A binder for this site on a Bacteroidota thioesterase has to satisfy the hydrogen-bonding groups of an exposed strand edge while fitting a surface where hydrophobic side chains lie among acidic and basic ones.

Target sequence: MSRIKLSIPDHFDYLTQMKLRIYDMNYGSHMGNDSVLSIVHEARVRFLASINAEEKNFYGLLLLMADSAIVYKKEAFYGDLLEIKISVSEIYSHGFELFYLISNVSHNLEIARIKTGMVCCDPITRKINRLPKKFAQKFR

Starting binder: HSSDDDEDDKEAIVKYTNFGPVKKSIEEQIKELSKDDDEDSEEEREELEKFLEYMKKRRRELEEEEEEFERRNQ

Folding the sequences together gives this model.
């Protein structure tokens, strides 16, 4: 039995759509593992932008990815329209967890589930820093 | 006892990133806070300890899954 069972949360905070492009494909003509993290990264940047934030300016802090876990379900191919839904699935004192659900819109198929652990860092002291209260309150 | 229906997962991959900008580990920060007796330092230490425990749990779970995946795909 797998220990990494990325359970789908009941609520999503953000949704975006992307078409797979030729540079998202590996040489075997399907979406590669590295491309999933790149797609997730783009989706995360869009999510942050929707709350007027960036990874290098997250309420004045650096937002760092500590870890990631990916479960692949189905392959995706060039030209597929993907939907990426994001949930702020857990909030901690010095970071938070993001959950990503990637689906193929045309076929209503689940493509992948991803979790990323995010931590805050003060760019001046270079210490792990408390999560800004404004962010925590917005996603409680 | 019962079989799981997770057997149709194609692949599970786990990655860690390097905290390049971070200059002090969470453990070092906890150690520094333990030298102070005031209530603010104690509260920050307690929260950072909980966060460290969470990160260690995630790391252990991810390492165990990565090892299982490697065995299945030899």
């Amino acid at each position: 039995m797998s220990r990494i069972k990325l359970s789908i949360p009941d609520h999503f905070d953000y949704l975006t759509q992307m078409k797979l492009r030729i540079y998202d494909m590996n040489y075997g003509s399907h979406m590669g593992n590295d491309s999933v993290l790149s797609i997730v990264h783009e989706a995360r940047v869009r999510f942050l932008a929707s709350i007027n934030a960036e990874e290098k300016n997250f309420y004045g802090l650096l937002l760092l990815m500590a870890d990631s876990a990916i479960v692949y379900k189905k392959e995706a191919f060039y030209g597929d329209l993907l939907e990426i839904k994001i949930s702020v699935s857990e909030i901690y004192s010095h970071g938070f967890e993001l959950f990503y659900l990637i689906s193929n819109v045309s076929h209503n198929l689940e493509i992948a589930r991803i979790k990323t652990g995010m931590v805050c860092c003060d760019p001046i002291t270079r210490k792990i820093n408390r999560l800004p209260k404004k962010f925590a309150q917005k996603f409680r | 006892h019962s079989s799981d229906d997770d057997e149709d997962d194609k692949e599970a991959i786990v990655k860690y990133t390097n905290f390049g900008p971070v200059k002090k580990s969470i453990e070092e920060q906890i150690k520094e806070l333990s030298k102070d007796d005031d209530e603010d330092s104690e509260e920050e230490r307690e929260e950072l300890e909980k966060f460290l425990e969470y990160m260690k749990k995630r790391r252990r779970e991810l390492e165990e899954e990565e090892e299982e995946f490697e065995r299945r795909n030899q």

This 74-residue minibinder paired its single strand with target residues Ser68 to Tyr72. Its second helix lay against target Ile128, and its long third helix ran from target His94 past Asp67 to Ile4. The structures described here, and every gain, loss or lack of effect, were computed rather than measured. Each round modified the parent sequence, the best design up to that point, and only improvements were carried forward.

## Round 1: L48A/E64R

In the binder's third helix, L48A shortened a leucine resting on target His94, and E64R replaced a glutamate with no regular partner. Predicted affinity fell. The variant could not be placed reliably on the target, so lost packing at position 48 was only a plausible explanation.

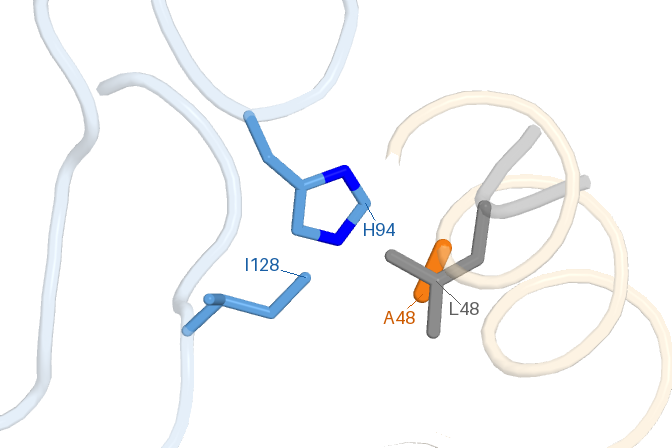
L48A beside target His94 and Ile128, with the old side chain gray, the new one orange and target residues blue. Dashes in these pictures mark polar contacts in a single prediction; some don't hold up in repeat predictions, and the text doesn't count them.

## Round 2: D4E/D6E

D4E/D6E lengthened two first-helix aspartates: Asp4 grazed target Lys5, and Asp6 formed a salt bridge with it. Predicted affinity hardly moved. Neither glutamate held a contact, suggesting that the bridge contributed little.

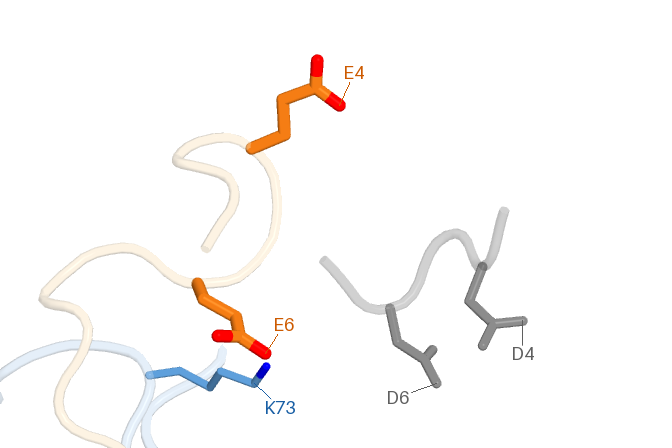
D4E/D6E with target Lys73, the old binder superimposed on the new pose.

## Round 3: V14S/F51Q

V14S/F51Q made two binder positions polar. Val14, on the strand, had brushed target Ile4, Ser68 and Ala69; Phe51, on the third helix, had nestled against target Tyr92, His94 and Val119. Predicted affinity decreased sharply, and no trustworthy binding arrangement emerged. Loss of the well-packed aromatic ring was the likelier cause, although neither substitution was tested alone.

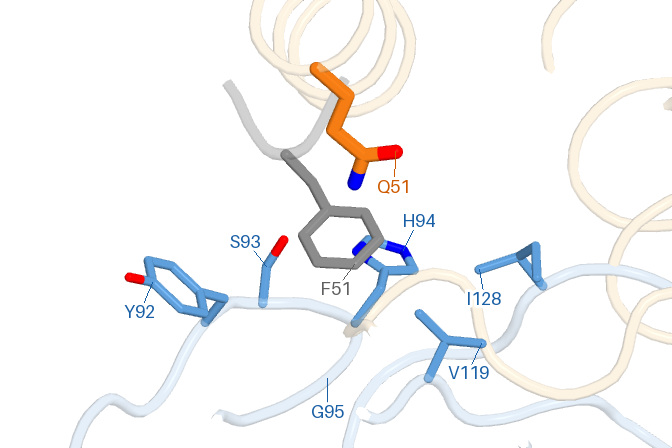
F51Q, superimposed on the earlier pose, near target Tyr92, His94 and Val119.

## Round 4: E11G/A12V

E11G/A12V altered the binder strand. Glu11 had hydrogen-bonded to target Asn33 and met target Tyr72 through packing and backbone pairing, while Ala12 skimmed target Ile70 and Val71. The pair was predicted to boost binding and was kept. Gly11 retained the backbone bond, Val12 still made only light contact, and binder Val14, Arg58 and Glu61 gained packing. The strand may have seated better.

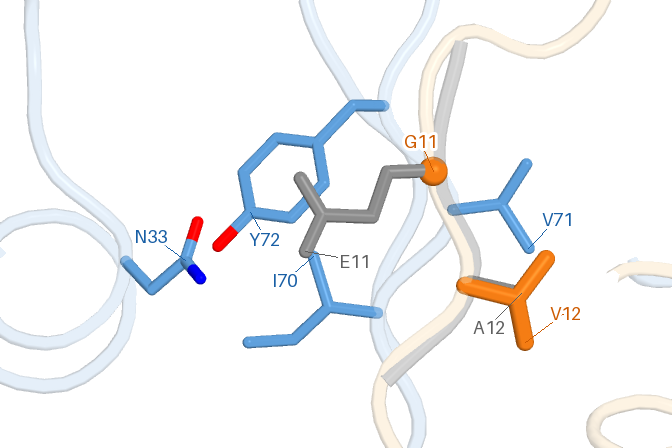
E11G/A12V opposite target Asn33, Ile70, Val71 and Tyr72.

## Round 5: E7K/E65L

E7K reversed a first-helix charge that had paired with target Lys73 and Arg113; E65L replaced a third-helix glutamate grazing target Ile4. Predicted affinity rose, and both substitutions entered the parent sequence. Binder Lys7 found no stable partner, but Leu65 packed against Ile4, and binder Lys10 reached target Glu75. The new hydrophobic contact may have outweighed the lost salt bridges.

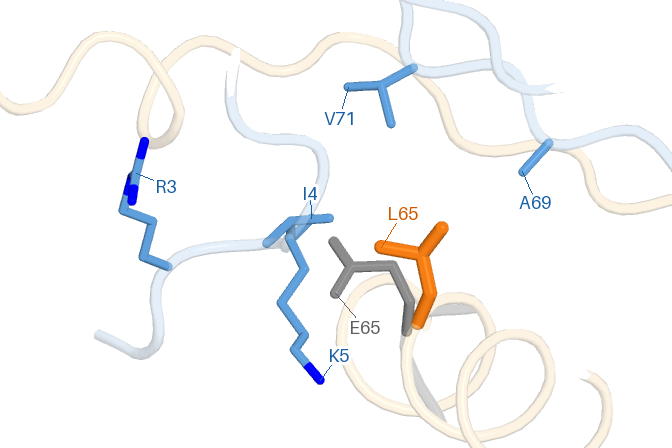
E65L near target Ile4, Ala69 and Val71.

## Round 6: E47S/E68T

E47S/E68T neutralized two third-helix glutamates: Glu47, in slight contact with target Ser93, His94 and Arg130, and Glu68, resting on target Ile4. The prediction was essentially unchanged. Ser47 hydrogen-bonded to Ser93 while Thr68 scarcely reached Ile4, perhaps an even trade.

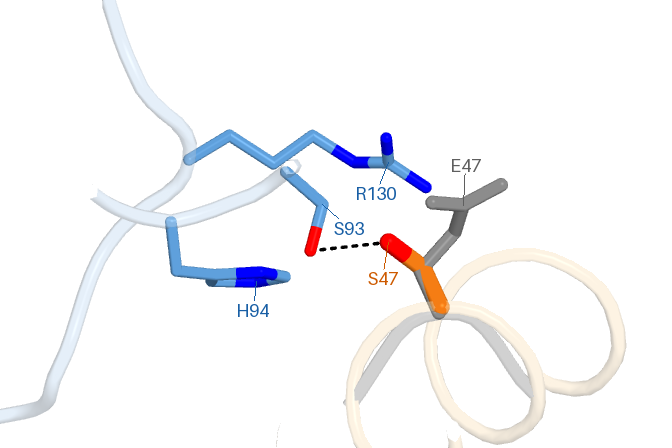
E47S beside target Ser93, His94 and Arg130.

## Round 7: E61Q/R72Q

Farther along that helix, E61Q/R72Q replaced Glu61, then without a persistent contact, and Arg72, which brushed target Arg3 and Ile4. Predicted affinity held steady. Binder Gln72 packed against both and hydrogen-bonded to the backbone of target Ser2, but contacts with a potentially mobile chain end may be worth little.

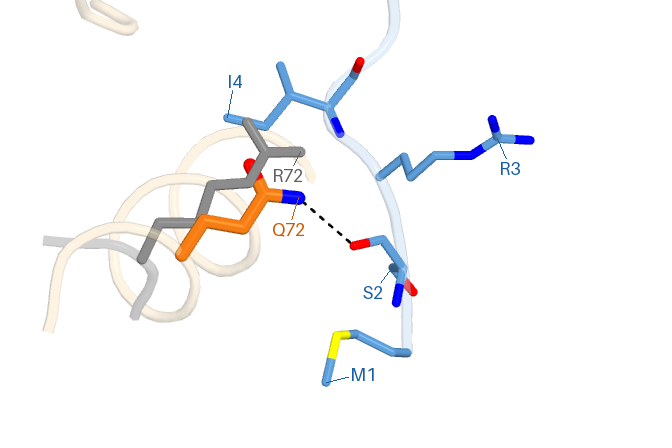
R72Q with target Met1, Ser2, Arg3 and Ile4.

## Round 8: V22L/L48Y

V22L/L48Y enlarged binder Val22, which touched target Cys121 and Ile128 from the second helix, and binder Leu48, next to target His94. The variant came out behind in the prediction. Leu22 kept only Ile128, Tyr48 touched both His94 and Ile128, and binder Pro21 and Lys23 lost backbone hydrogen bonds to target Arg126. The added bulk may have displaced the second helix.

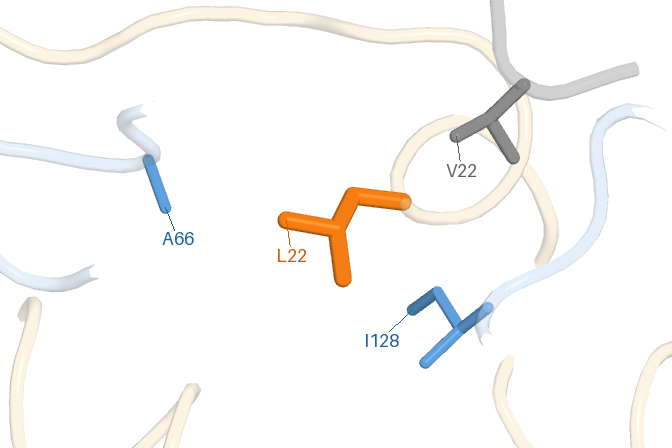
V22L near target Ala66 and Ile128, the old binder superimposed on the new pose.

## Round 9: L48F/E68V

L48F/E68V changed the third-helix residues lying against target His94 and Ile4, respectively. The combination was expected to reduce affinity. Val68 lost its contact, and Phe48, like the tyrosine, reached target Ile128 while binder Pro21 lost its bond to target Arg126. The repeated pattern suggested that a ring at position 48 crowded the neighboring helix.

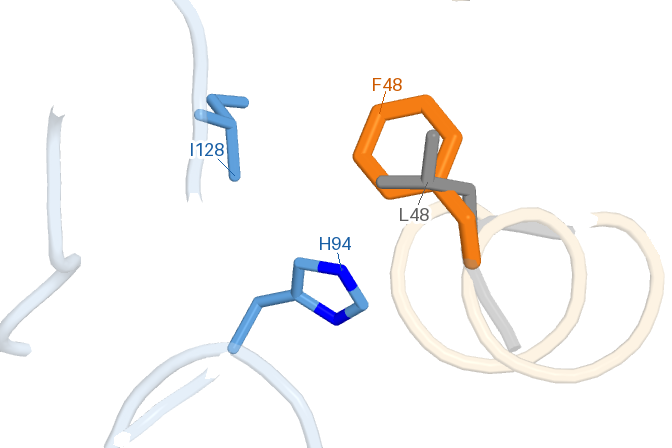
L48F with target His94 and Ile128.

## Round 10: E68A

E68A alone trimmed the binder glutamate resting on target Ile4. Predicted affinity stayed level. Ala68 only grazed Ile4, but binder Glu64 took up contact there, possibly compensating. This tolerance pointed to L48F as the likelier liability in the previous round.

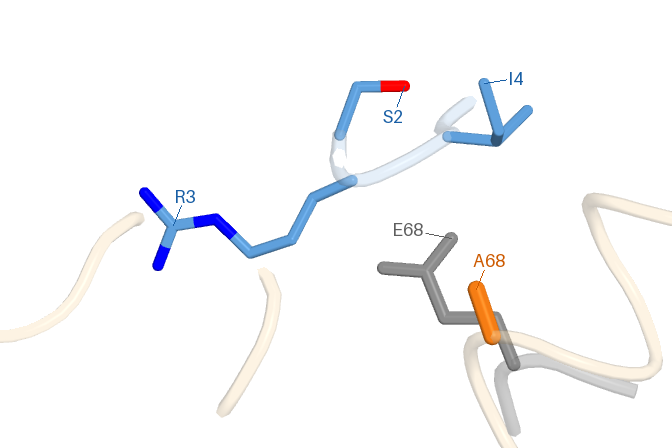
E68A beside target Ser2, Arg3 and Ile4.

## Round 11: V14L/K23S

V14L enlarged the strand valine touching target Ala69; K23S shortened a second-helix lysine that lay against target Arg126 and bonded to its backbone. Together they were predicted to diminish binding. Both positions kept their contacts, and Ser23 added hydrogen bonds to the backbone of target Thr125 and Arg126, so the contacts did not explain the decline.

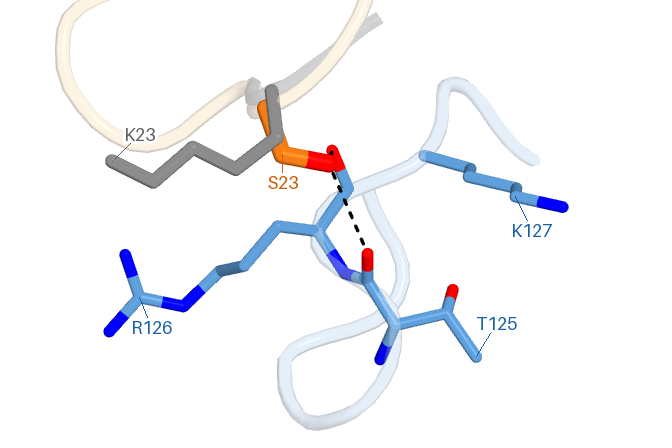
K23S near target Thr125, Arg126 and Lys127.

## Round 12: R58Q

R58Q replaced a third-helix arginine that formed salt bridges with target Asp67 and Glu97. Predicted affinity increased, and the substitution was retained. Gln58 hydrogen-bonded to Glu97, and the loop after the binder strand rearranged its contacts: Tyr16 and Thr17 gave some up, while Asn18 bonded to the backbone of target Met65 and Ala66. The smaller side chain may have let that loop settle more favorably.

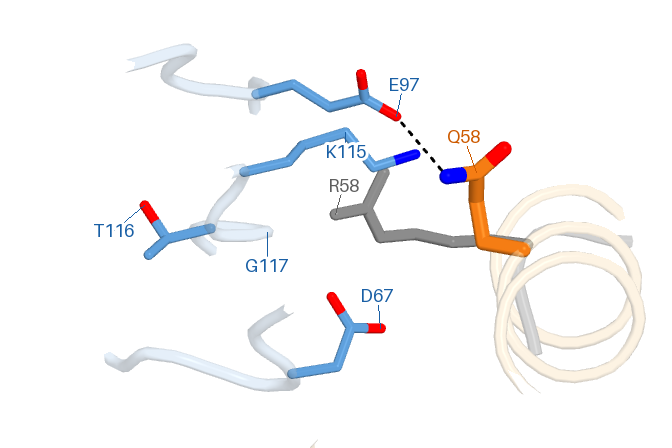
R58Q with target Asp67, Glu97 and Lys115.

## Round 13: T17P/V22I

T17P changed a binder loop residue whose backbone bonded to target Ala66; V22I extended the valine then touching target Val119 and Ile128. This variant came out ahead in the prediction and became the parent sequence. Pro17, lacking an amide hydrogen, gave up the bond and rested on target Met65, while Ile22 added target Leu64 and Ala66 to its contacts. Fuller hydrophobic packing, a stiffer loop or both could have been responsible.

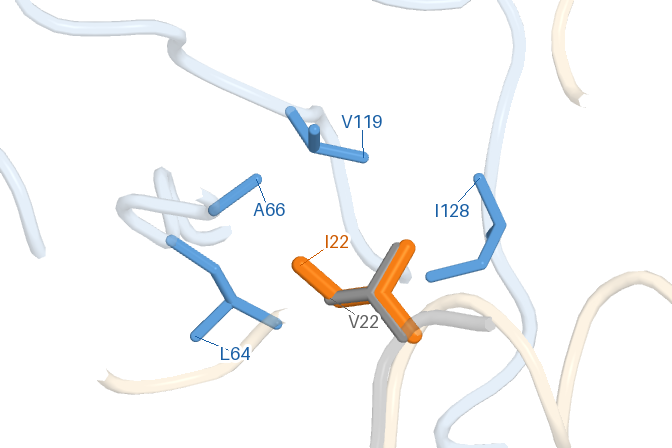
V22I among target Leu64, Ala66, Val119 and Ile128.

## Round 14: P17W/N18I

P17W/N18I replaced the binder proline resting on target Met65 and the asparagine bonded to that residue's backbone. Predicted affinity decreased. Trp17 spread across target Leu37 and Met65 to Ser68, and Ile18 met target Leu64 and Ala66, but the Met65 bonds disappeared and binder Ile22 lost Leu64. The broader contact apparently did not repay those losses.

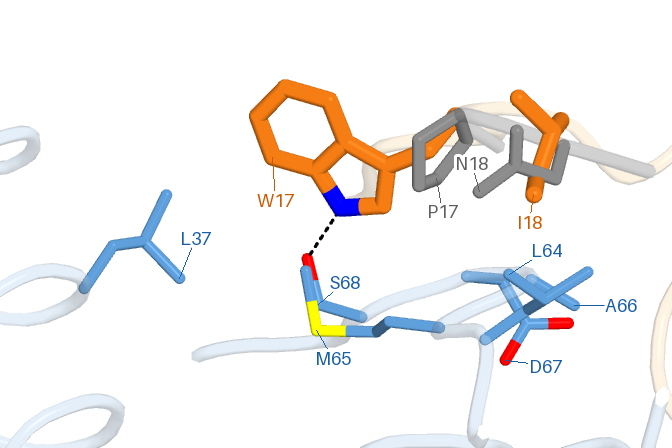
P17W/N18I against target Leu37 and Leu64 through Ser68.

## Round 15: S25L/Y54Q

S25L/Y54Q altered second-helix Ser25, against target Ile128, and third-helix Tyr54, which touched target Tyr92 and hydrogen-bonded to target Glu97. No clear change in affinity was predicted. Leu25 stayed on Ile128, and Gln54 kept Tyr92 but lost Glu97, suggesting that this bond was dispensable.

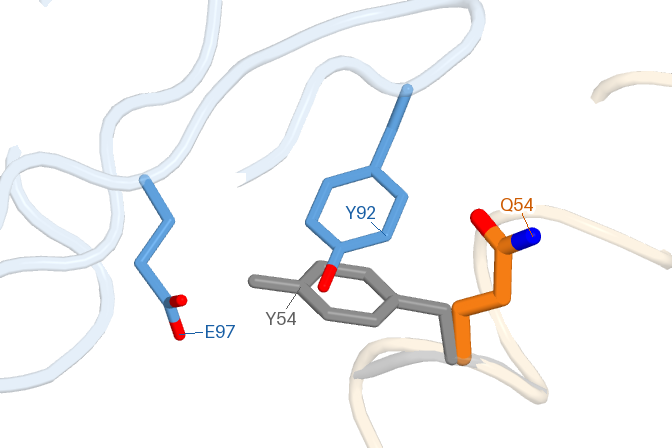
Y54Q beside target Tyr92 and Glu97.

## Round 16: N18G/E44D

N18G removed the binder loop side chain bonded to target Met65; E44D shortened a third-helix glutamate linked to target His94 and Arg130. Predicted affinity fell steeply. Gly18 merely brushed Met65, Asp44 kept the Arg130 salt bridge but lost the His94 hydrogen bond, and binder Ile22 ceded target Ala66 and Val119 to binder Phe19. A looser loop, a shorter reach or both may have done the damage.

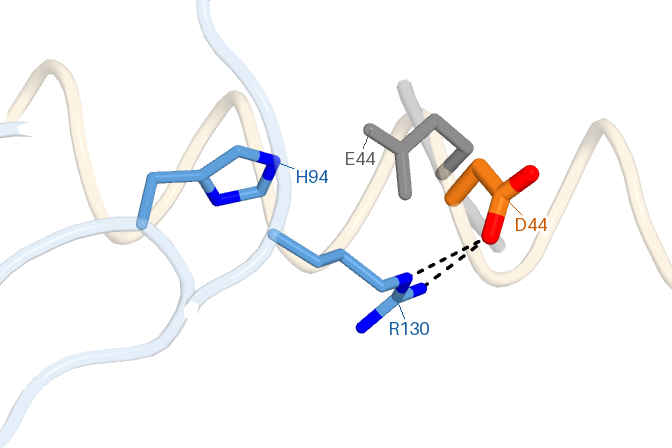
E44D with target His94 and Arg130.

## Round 17: D4E/I13V

D4E/I13V changed binder Asp4, which had no lasting contact, and the strand's Ile13, which touched target Asn33 and paired with target Ile70. The variant finished roughly even in the prediction. Glu4 stayed free and Val13 preserved both interactions, so the missing methyl group seemed unimportant.

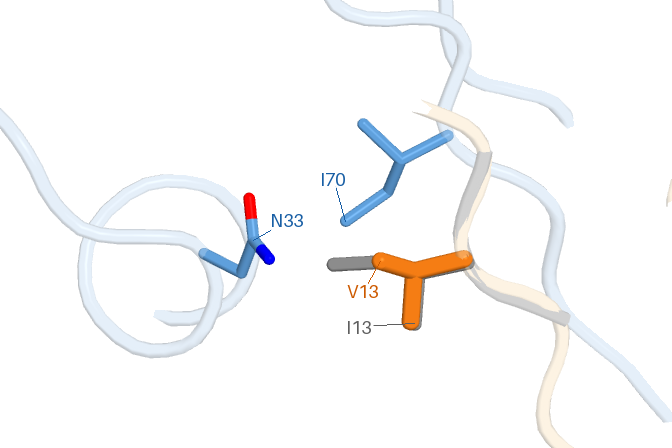
I13V near target Asn33 and Ile70.

## Round 18: K15E/Y54Q

K15E reversed the charge of a binder strand residue paired with target Ser68, and Y54Q again removed the ring beside target Tyr92 and Glu97. Expected affinity was much the same. Gln54 kept Tyr92, and Glu15 kept the pairing, probably because it required only backbone atoms.

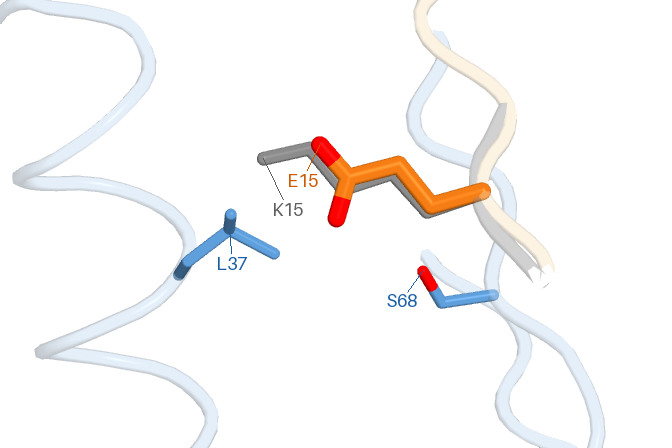
K15E with target Leu37 and Ser68.

## Round 19: L62N

L62N put an amide in place of the third-helix leucine lying on target Asp67 and Ala69. Predicted affinity barely shifted. Asn62 made only glancing contacts and binder Tyr54 lost target Glu97, but binder Leu65 reached target Leu6, perhaps making up the difference.

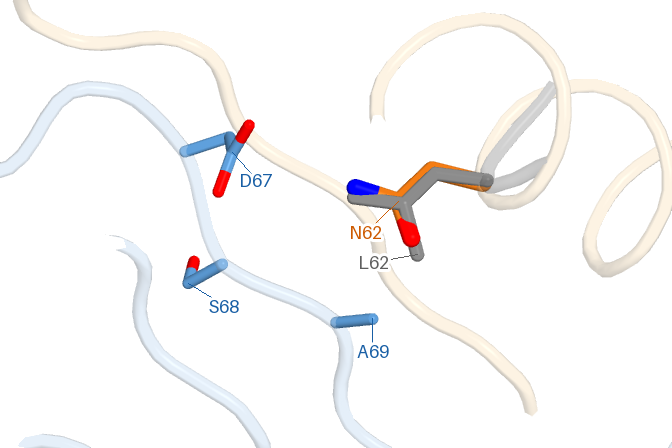
L62N beside target Asp67, Ser68 and Ala69.

## The resulting design

The best design came from round 13 and carried E7K/E11G/A12V/T17P/V22I/R58Q/E65L. Its predicted affinity was far above that of the starting binder, and its interface was modelled with confidence.

Final sequence: HSSDDDKDDKGVIVKYPNFGPIKKSIEEQIKELSKDDDEDSEEEREELEKFLEYMKKQRRELEELEEEFERRNQ

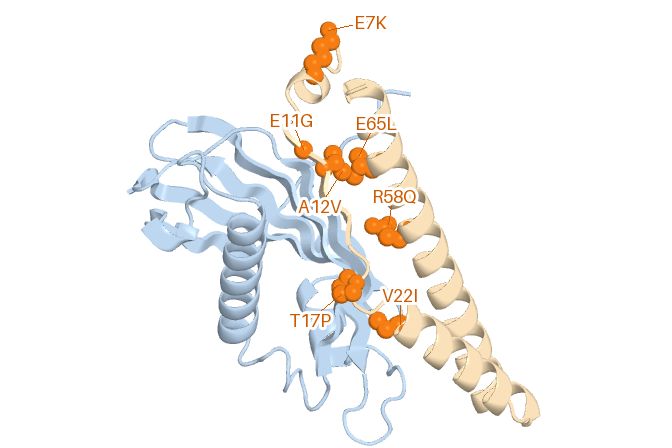
The final complex, with the target pale blue, the binder pale orange and side chains that differ from the start as orange spheres.

## What this target wants

The predictions favored a binder strand whose backbone, at positions 10, 11, 13 and 15, paired with target Tyr72, Ile70 and Ser68, with some freedom in the side chains. In the adjoining loop they favored Pro17 and a hydrogen-bonding Asn18 against target Met65.

The preferred hydrophobic arrangement placed binder Ile22 among target Leu64, Ala66, Val119 and Ile128, and the aromatic binder Phe51 against target Tyr92, His94 and Val119. Leucines at binder positions 48 and 65 covered target His94 and Ile4, while binder Glu44 was long enough to reach both target His94 and Arg130. Most of these preferences were inferred from paired substitutions; only the advantage of neutral glutamine over arginine at position 58 was isolated.

The predictions disfavored variants with an aromatic ring at binder position 48, polar residues at both 14 and 51, leucine at 14 together with serine at 23, or glycine or isoleucine in place of Asn18. Extra peripheral hydrogen bonds brought no evident gain, and several salt bridges were expendable, so the computed results favored backbone pairing and well-sized hydrophobic side chains over additional polar contacts.